# Antibody Fv variants against a molybdopterin synthase subunit

The target is the molybdopterin synthase sulfur carrier subunit from Micropruina.

Target sequence: MKIRYFAGAAEAAGVTEETIESDFEVTVAELVDQLSADRERLAKVLAVSTLLIDGRPTHVRTEYVSPGAQIDVLPPFAGG

Starting Fv, numbered sequentially along each chain: VH: QVQLQESGPGLVKPSETLSLTCTVSGFKVEYNILHWVRQAPGKGLEWLGVIDQMGETEYNTPFTSRLTISVDTSKNQFSLKLSSVTAADTAVYYCARSRLQAIEHWGQGTLVTVSS VL: EIVLTQSPDFQSVTPKEKVTITCRASQSVSYRLHWYQQKPDQSPKLLIKHASTLESGIPSRFSGSGSGTDFTLTINSLEAEDAATYYCQQALRGLLTFGQGTKLEIK

In silico complex, binder last:
Amino acid sequence: MKIRYFAGAAEAAGVTEETIESDFEVTVAELVDQLSADRERLAKVLAVSTLLIDGRPTHVRTEYVSPGAQIDVLPPFAGG
Amino acid sequence: QVQLQESGPGLVKPSETLSLTCTVSGFKVEYNILHWVRQAPGKGLEWLGVIDQMGETEYNTPFTSRLTISVDTSKNQFSLKLSSVTAADTAVYYCARSRLQAIEHWGQGTLVTVSS
Amino acid sequence: EIVLTQSPDFQSVTPKEKVTITCRASQSVSYRLHWYQQKPDQSPKLLIKHASTLESGIPSRFSGSGSGTDFTLTINSLEAEDAATYYCQQALRGLLTFGQGTKLEIK
Repeated sequence: MKIRYFAGAAEAAGVTEETIESDFEVTVAELVDQLSADRERLAKVLAVSTLLIDGRPTHVRTEYVSPGAQIDVLPPFAGG
Repeated sequence: QVQLQESGPGLVKPSETLSLTCTVSGFKVEYNILHWVRQAPGKGLEWLGVIDQMGETEYNTPFTSRLTISVDTSKNQFSLKLSSVTAADTAVYYCARSRLQAIEHWGQGTLVTVSS
Repeated sequence: EIVLTQSPDFQSVTPKEKVTITCRASQSVSYRLHWYQQKPDQSPKLLIKHASTLESGIPSRFSGSGSGTDFTLTINSLEAEDAATYYCQQALRGLLTFGQGTKLEIK
């Protein structure tokens, strides 16, 4: 899986992207749990972010994410 | 350093509500996937339910009408309430944390006896 | 509902023997099957995750195989300390089920 972090998510993660190697599918909830491990700032941002899986927003936390998926982390934008 | 510890009354009367608390250290309850599992004396493991990082719960089918799992972020705890208990609910109750759907960390377990 | 049926329920074993425990799922669980060891008066301990991945700190005499509906836990050369009850657990769609358990005792 390849993760791209946008805006405040990139600041919280300390990188704009990272790769998660997996031999099997994981749920959205499990992916978030793995990304949040030992990174409290990122955990807070992920809790309020929209995740896109291959360009599509996730609607269900039990939805599976394939090992080859592209995930985009979009924190909420307080727009002006 | 990850630790989970169950607490609550060891004896509950039939028809009342069983209430347990899991106190954790080494992680924050609001950013993790957390489970309750029980084991009746001499019997196998029985999964009760889970609460995820968004507060979403899933319960094992026999318990959907009686079970509530919740989180208290201010105390770094999560809890179980099981209503209308009978002797069949006598068991050791474990709280636990999973990673990638495997349960890597278990509490020590606490025995709850349902008896008059 | 997914039912996991382990075999055997009980086995009396001799040290150094190869021991095989099976777990059959009532429908495919892909690779979402995990194995636990539980000794008397202790919490369960994760041994194998995702069918075949050995958990850190677990001796290499333990191995797992299978996918779909049929899974196997193997102890290649049994040690006396391996006397315990073993459980398989599936996690399809975030709903967990345990097998009924397999108790191994030393002869």

All structures and outcomes here are computed predictions, and none has been tested by experiment.

## VH Q53V and VL R93V

With VH Q53V and VL R93V, predicted affinity probably sinks below that of the starting design. Originally, VH Q53 in CDR-H2 hydrogen-bonds to target R61, while VL R93 in CDR-L3 lies against target Y64 and forms a backbone hydrogen bond with it. Valine is short and nonpolar, which may hurt at either site, but the candidate cannot be placed reliably.

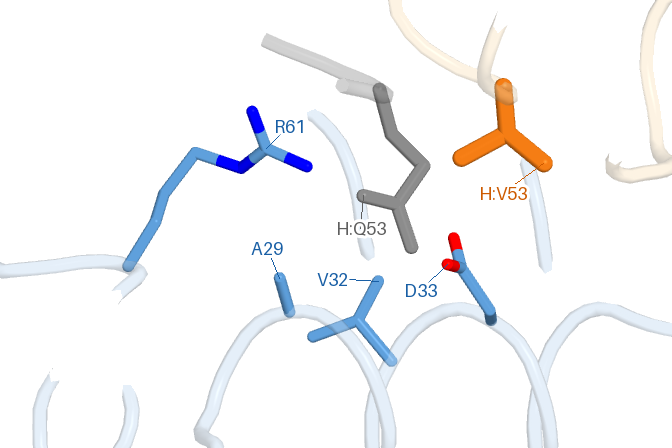
VH Q53V beside target A29, V32, D33 and R61, with the old side chain gray, the new one orange and target residues blue. Only one of the repeated predictions is pictured each time, with dashes for its possible hydrogen bonds; the text goes by what most predictions agree on, which may be fewer bonds.

## VH I33W and VL H50D

The combination of VH I33W and VL H50D is predicted to be affinity-lowering. VH I33 in CDR-H1 rests against target D33, and VL H50 in CDR-L2 against target F24. Tryptophan may be too large, and aspartate a poor partner for a phenyl ring, but no dependable complex emerges to separate these explanations.

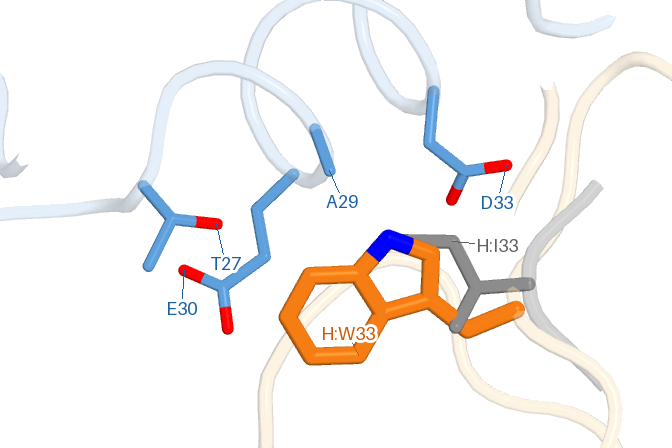
VH I33W, laid onto the earlier design's pose, near target T27, A29, E30 and D33.

## VH E58Q

For VH E58Q, the computed verdict is an improved binder, and the mutation is carried forward. The CDR-H2 glutamate has no stable target contact, whereas glutamine packs against target T62. Removing a negative charge may ease the approach to an acidic target.

Other contacts rearrange. VL S30 and VL R32 gain hydrogen bonds to target D23 and S22, respectively, and VL L92 meets target F24. Target R61 loses its salt bridge with VH D52 and its hydrogen bond with VH Q53, and VL R32 loses its salt bridge to target E30.

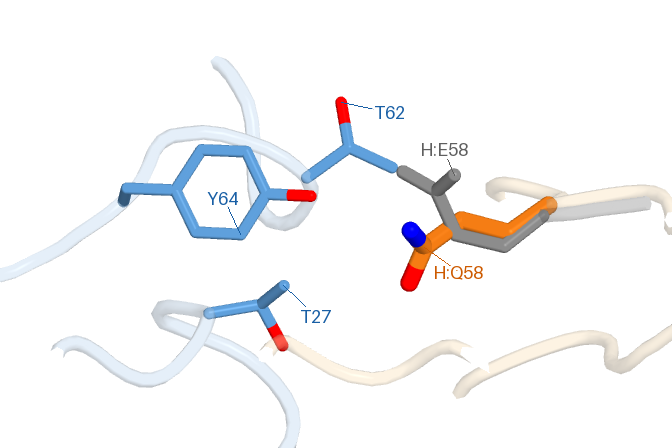
VH E58Q near target T27, T62 and Y64, with the old binder laid onto the new pose.

## VH R99L

The VH R99L candidate shows greatly reduced predicted binding relative to the best design so far. In that design, VH R99 in CDR-H3 forms a salt bridge with target D38. Leucine cannot pair with a carboxylate, which may be why the candidate finds no convincing binding position.

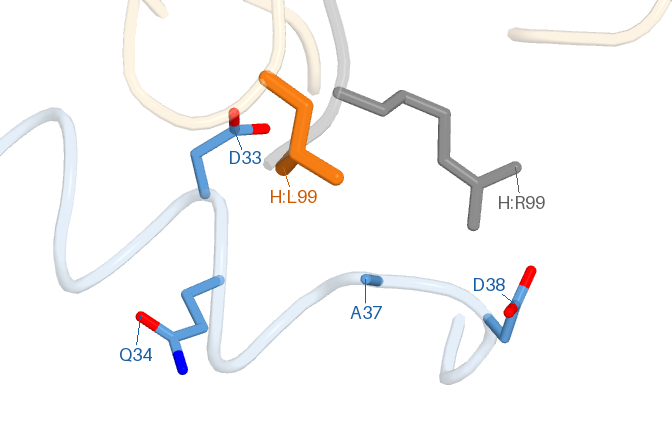
VH R99L beside target D33, Q34, A37 and D38.

## VL G94Y

The modelled affinity of VL G94Y probably falls below that of the best design so far. The CDR-L3 glycine makes a backbone hydrogen bond to target E30; tyrosine instead packs against target A29 and E30, and the Fv shifts. VL R32 gains a hydrogen bond to the backbone of target E25, but VH D52 leaves target A29, and VL S30 leaves target D23 and F24. The new packing apparently fails to repay the displacement.

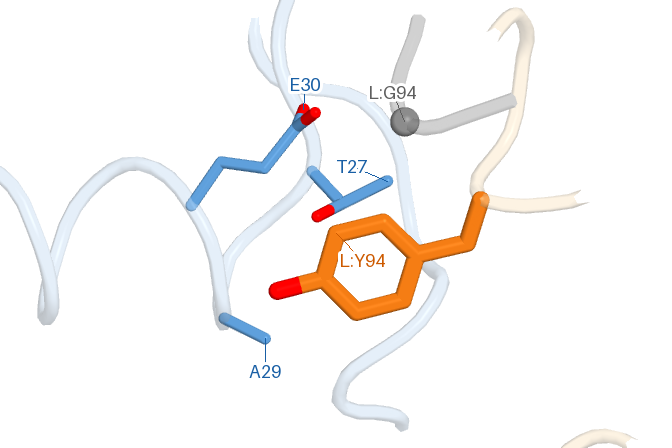
VL G94Y beside target T27, A29 and E30.

## VH D52P and VH M54I

Together, VH D52P and VH M54I are predicted to be strongly affinity-lowering. In CDR-H2, VH D52 contacts target A29 and VH M54 contacts target R61; where their replacements sit is uncertain. Proline may distort the loop, or branched isoleucine may fit less well than flexible methionine.

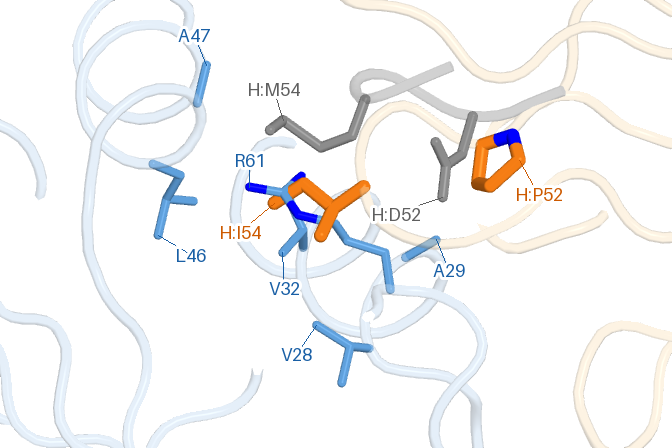
VH D52P and VH M54I, laid onto the earlier design's pose, near target A29, V32, A47 and R61.

## VH Y31R

For VH Y31R, the prediction is a severely impaired binder. The CDR-H1 tyrosine only grazes target A47, and the candidate has no reliable placement, so the contacts do not explain so large a loss. Repulsion between arginine and nearby target K44 is one possibility.

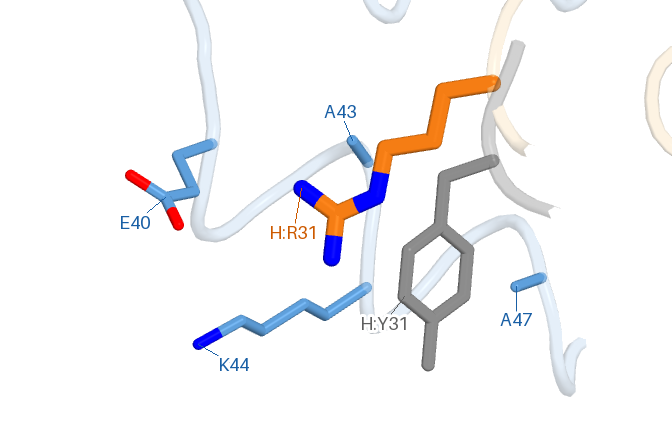
VH Y31R beside target E40, A43, K44 and A47.

## VH Q53Y and VL S28F

The candidate with VH Q53Y and VL S28F shows much weaker computed binding. VH Q53 lightly brushes target A29, V32, D33 and R61, and VL S28 in CDR-L1 just reaches target F24. An aromatic ring could overfill either site, although the bound arrangement is too uncertain to tell.

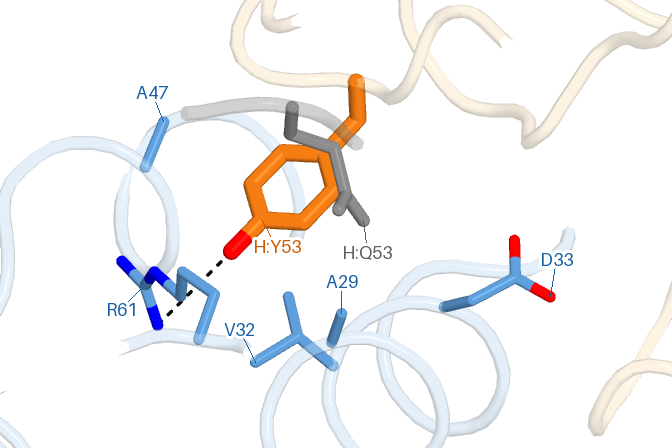
VH Q53Y among target A29, V32, D33, A47 and R61.

## VH R99K

With VH R99K, predicted affinity probably drops below that of the best design so far. Arginine's salt bridge to target D38 gives way to lysine's packing and salt bridge with target D33, and VH I33 gains contact with target A29. The loss is smaller than with leucine, suggesting that positive charge helps and that arginine's reach or broad guanidinium group adds something more.

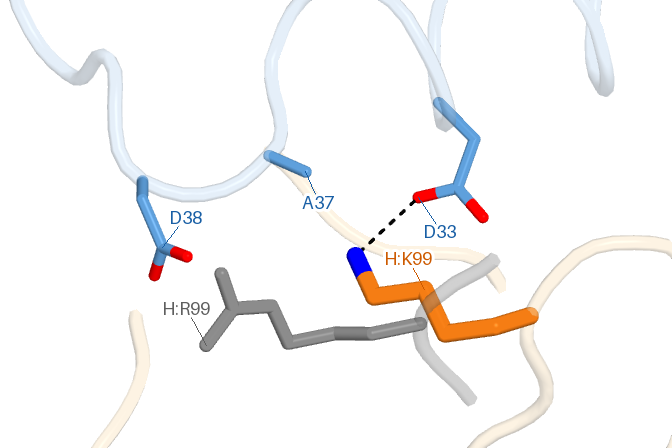
VH R99K beside target D33, A37 and D38.

## VH D52Q and VH Q53W

The pair VH D52Q and VH Q53W is modelled as strongly affinity-lowering. VH D52 originally rests on target A29, with VH Q53 skimming the same patch, and no trustworthy complex results once both change. Tryptophan's bulk is a plausible cause, but the lost aspartate may also matter.

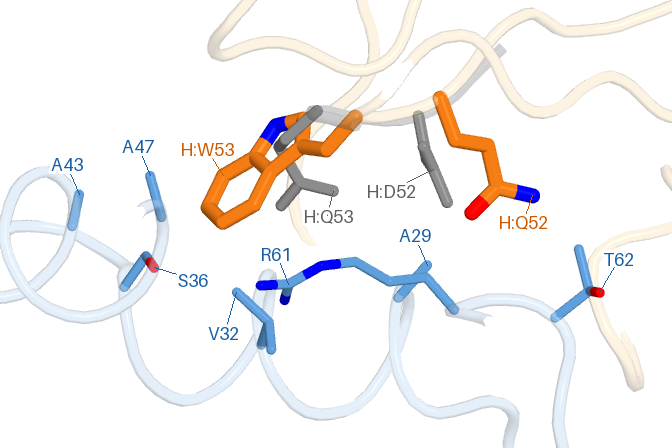
VH D52Q and VH Q53W near target A29, V32, S36, A47, R61 and T62.

## VH R99N

For VH R99N, the computed verdict is a greatly impaired binder. Short, neutral asparagine cannot reproduce the salt bridge to target D38, and the Fv's placement becomes uncertain. Since asparagine and leucine both fare very poorly, polarity without charge seems insufficient here.

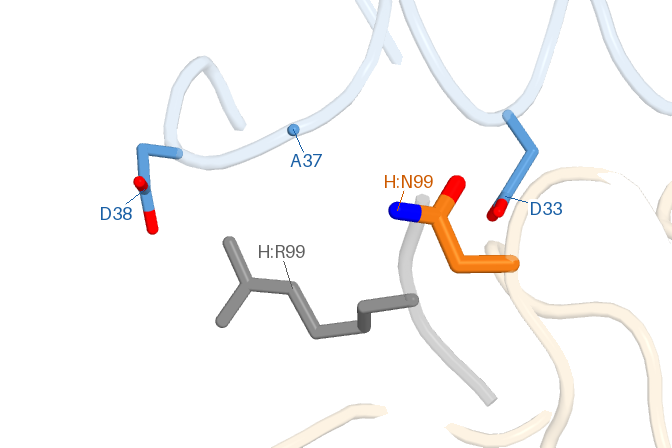
VH R99N beside target D33, A37 and D38.

## VH Q53H

The VH Q53H candidate shows sharply reduced predicted binding. Glutamine sits lightly against target A29, V32, D33 and R61, while histidine yields no well-defined complex. This single mutation suggests that a rigid ring fits badly here, consistent with the paired candidates containing tyrosine or tryptophan.

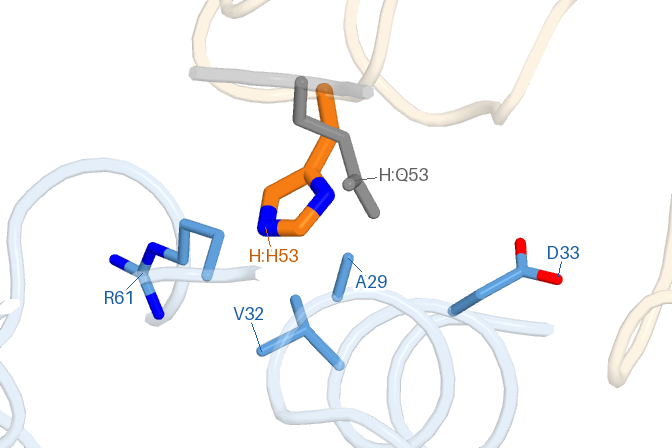
VH Q53H among target A29, V32, D33 and R61.

## VL R93L

The expected affinity of VL R93L probably sinks below that of the best design so far. Leucine keeps the packing and backbone hydrogen bond with target Y64 but loses arginine's salt bridge to target E25, a likely source of the decline. VL R32 trades its hydrogen bond with target S22 for one to the target E25 backbone, while VL S30 and VH D52 part from target D23 and A29, respectively.

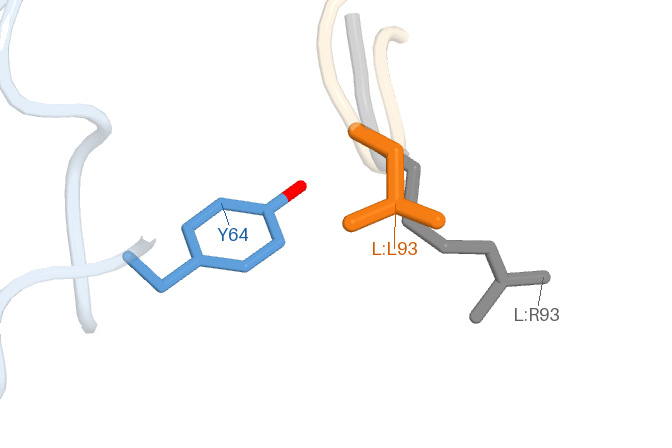
VL R93L beside target Y64, with the old binder laid onto the new pose.

## VH M54G and VL L92D

The combination of VH M54G and VL L92D is predicted to be affinity-enhancing, and both are kept alongside VH E58Q. Where methionine packs against target R61, VH G54 hardly reaches it. In CDR-L3, leucine's contact with target F24 is replaced by a hydrogen bond from VL D92 to target Y64.

The Fv shifts: VH K28 gains packing and a salt bridge with target E40, and VH I33 meets target A29 as VH D52 leaves it. Hydrogen bonds from VH L100 to target D33 and from VL S30 to target D23 disappear. Extra room in CDR-H2, the new polar contact or both may account for the gain.

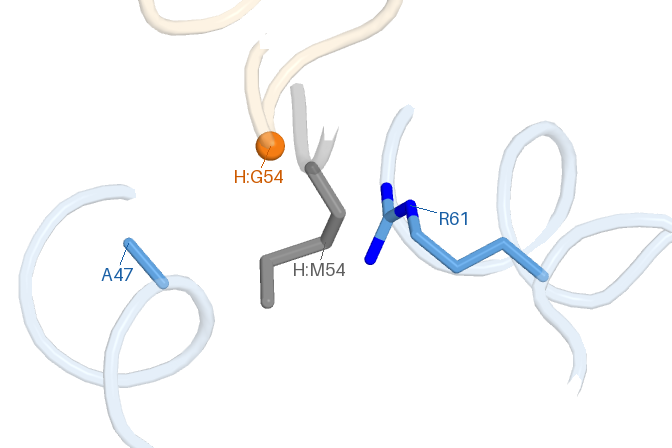
VH M54G beside target A47 and R61.

## VL R32V

For VL R32V, the prediction is a far poorer binder than the best design so far. This CDR-L1 arginine forms a salt bridge with target E25 and both hydrogen-bonds to and lies against target Y64. Valine makes no lasting contact, presumably because it lacks the length, charge and hydrogen-bond donors.

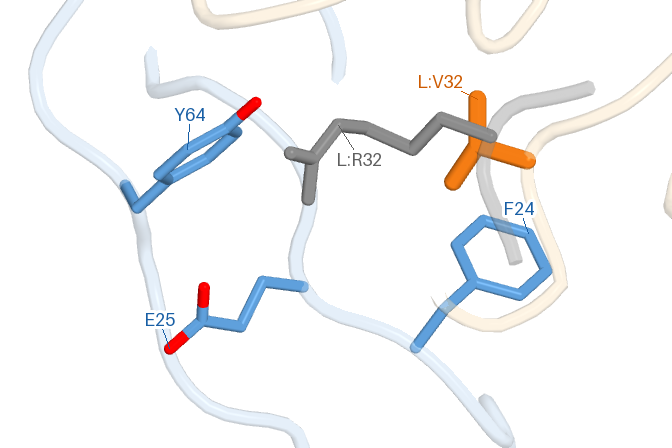
VL R32V beside target F24, E25 and Y64.

## VH Q101G

The VH Q101G candidate shows improved predicted binding and becomes the best design so far. The CDR-H3 glutamine hydrogen-bonds to and packs against target E30, which glycine scarcely touches. However, VH L100 now packs against target E30, and VL Y31 against target F24. Removing the side chain may let other residues settle closer, outweighing the lost hydrogen bond.

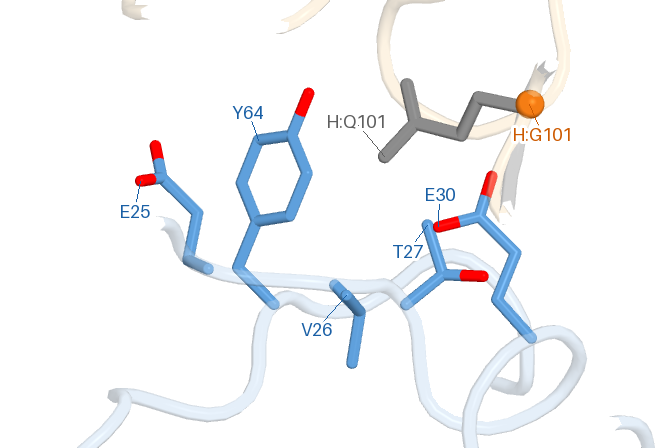
VH Q101G near target E25, V26, T27, E30 and Y64.

## VH Q53L and VH L100K

With VH Q53L and VH L100K, modelled affinity probably stays level with the best design so far, and neither mutation is kept. By now, VH Q53 hydrogen-bonds to target R61 and the backbone of target A29; leucine instead packs against target V32 and D33. VH L100 contacts target V26, E30 and Q34, of which lysine retains only V26. VH D52 also loses the salt bridge and packing it has at this stage with target R61. Gains and losses may cancel, but the separate effects are unknown.

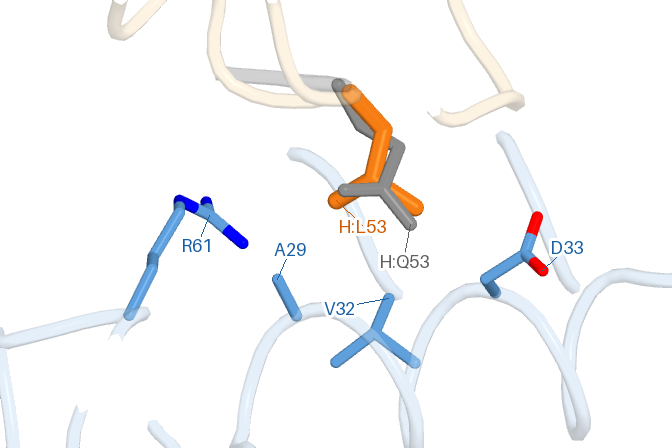
VH Q53L among target A29, V32, D33 and R61.

## The resulting design

The best design overall carries VH M54G, VH E58Q, VH Q101G and VL L92D. Its predicted binding is far better than that of the starting design, and its interface is modelled with confidence.

Final Fv: VH: QVQLQESGPGLVKPSETLSLTCTVSGFKVEYNILHWVRQAPGKGLEWLGVIDQGGETQYNTPFTSRLTISVDTSKNQFSLKLSSVTAADTAVYYCARSRLGAIEHWGQGTLVTVSS VL: EIVLTQSPDFQSVTPKEKVTITCRASQSVSYRLHWYQQKPDQSPKLLIKHASTLESGIPSRFSGSGSGTDFTLTINSLEAEDAATYYCQQADRGLLTFGQGTKLEIK

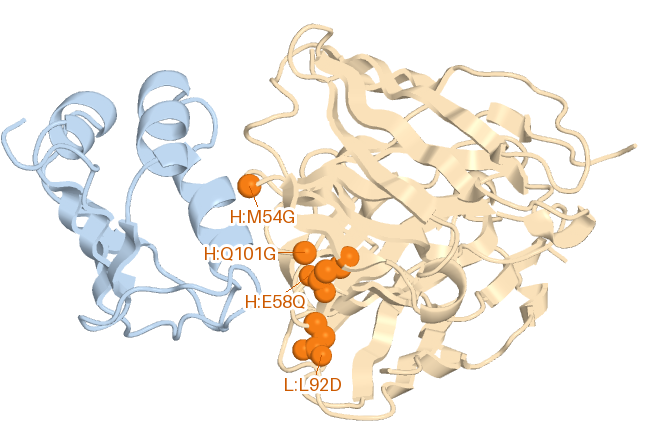
The whole final complex, with the target pale blue, the binder pale orange and side chains that differ from the start as orange spheres.

## What this target wants from a binder

The predictions favor long, positive side chains facing the target's acidic residues. VH R99 pairs with target D33 or D38, depending on the design, and outperforms lysine, leucine and asparagine. VL R32 engages target E25 and Y64, and VL R93 also holds target Y64. VH K28 pairs with target E40, though its contribution is untested.

Around these charges, the favored design packs VH Y31 against target A43 and K44, VH I33 and VH L100 against the helix bearing target E30, and the rings of VL Y31 and VL H50 against target F24. Polar partners complete the site: VH D52 and VH Q53 for target R61, and VL D92 for target Y64. Neutral glutamine is preferred to glutamate at VH 58, and glycine to glutamine at VH 101. VH G54 and VL D92 are supported only as a pair.

The predictions argue against replacing the interface arginines, placing rings at VH 53 or VL 94, or putting arginine at VH 31.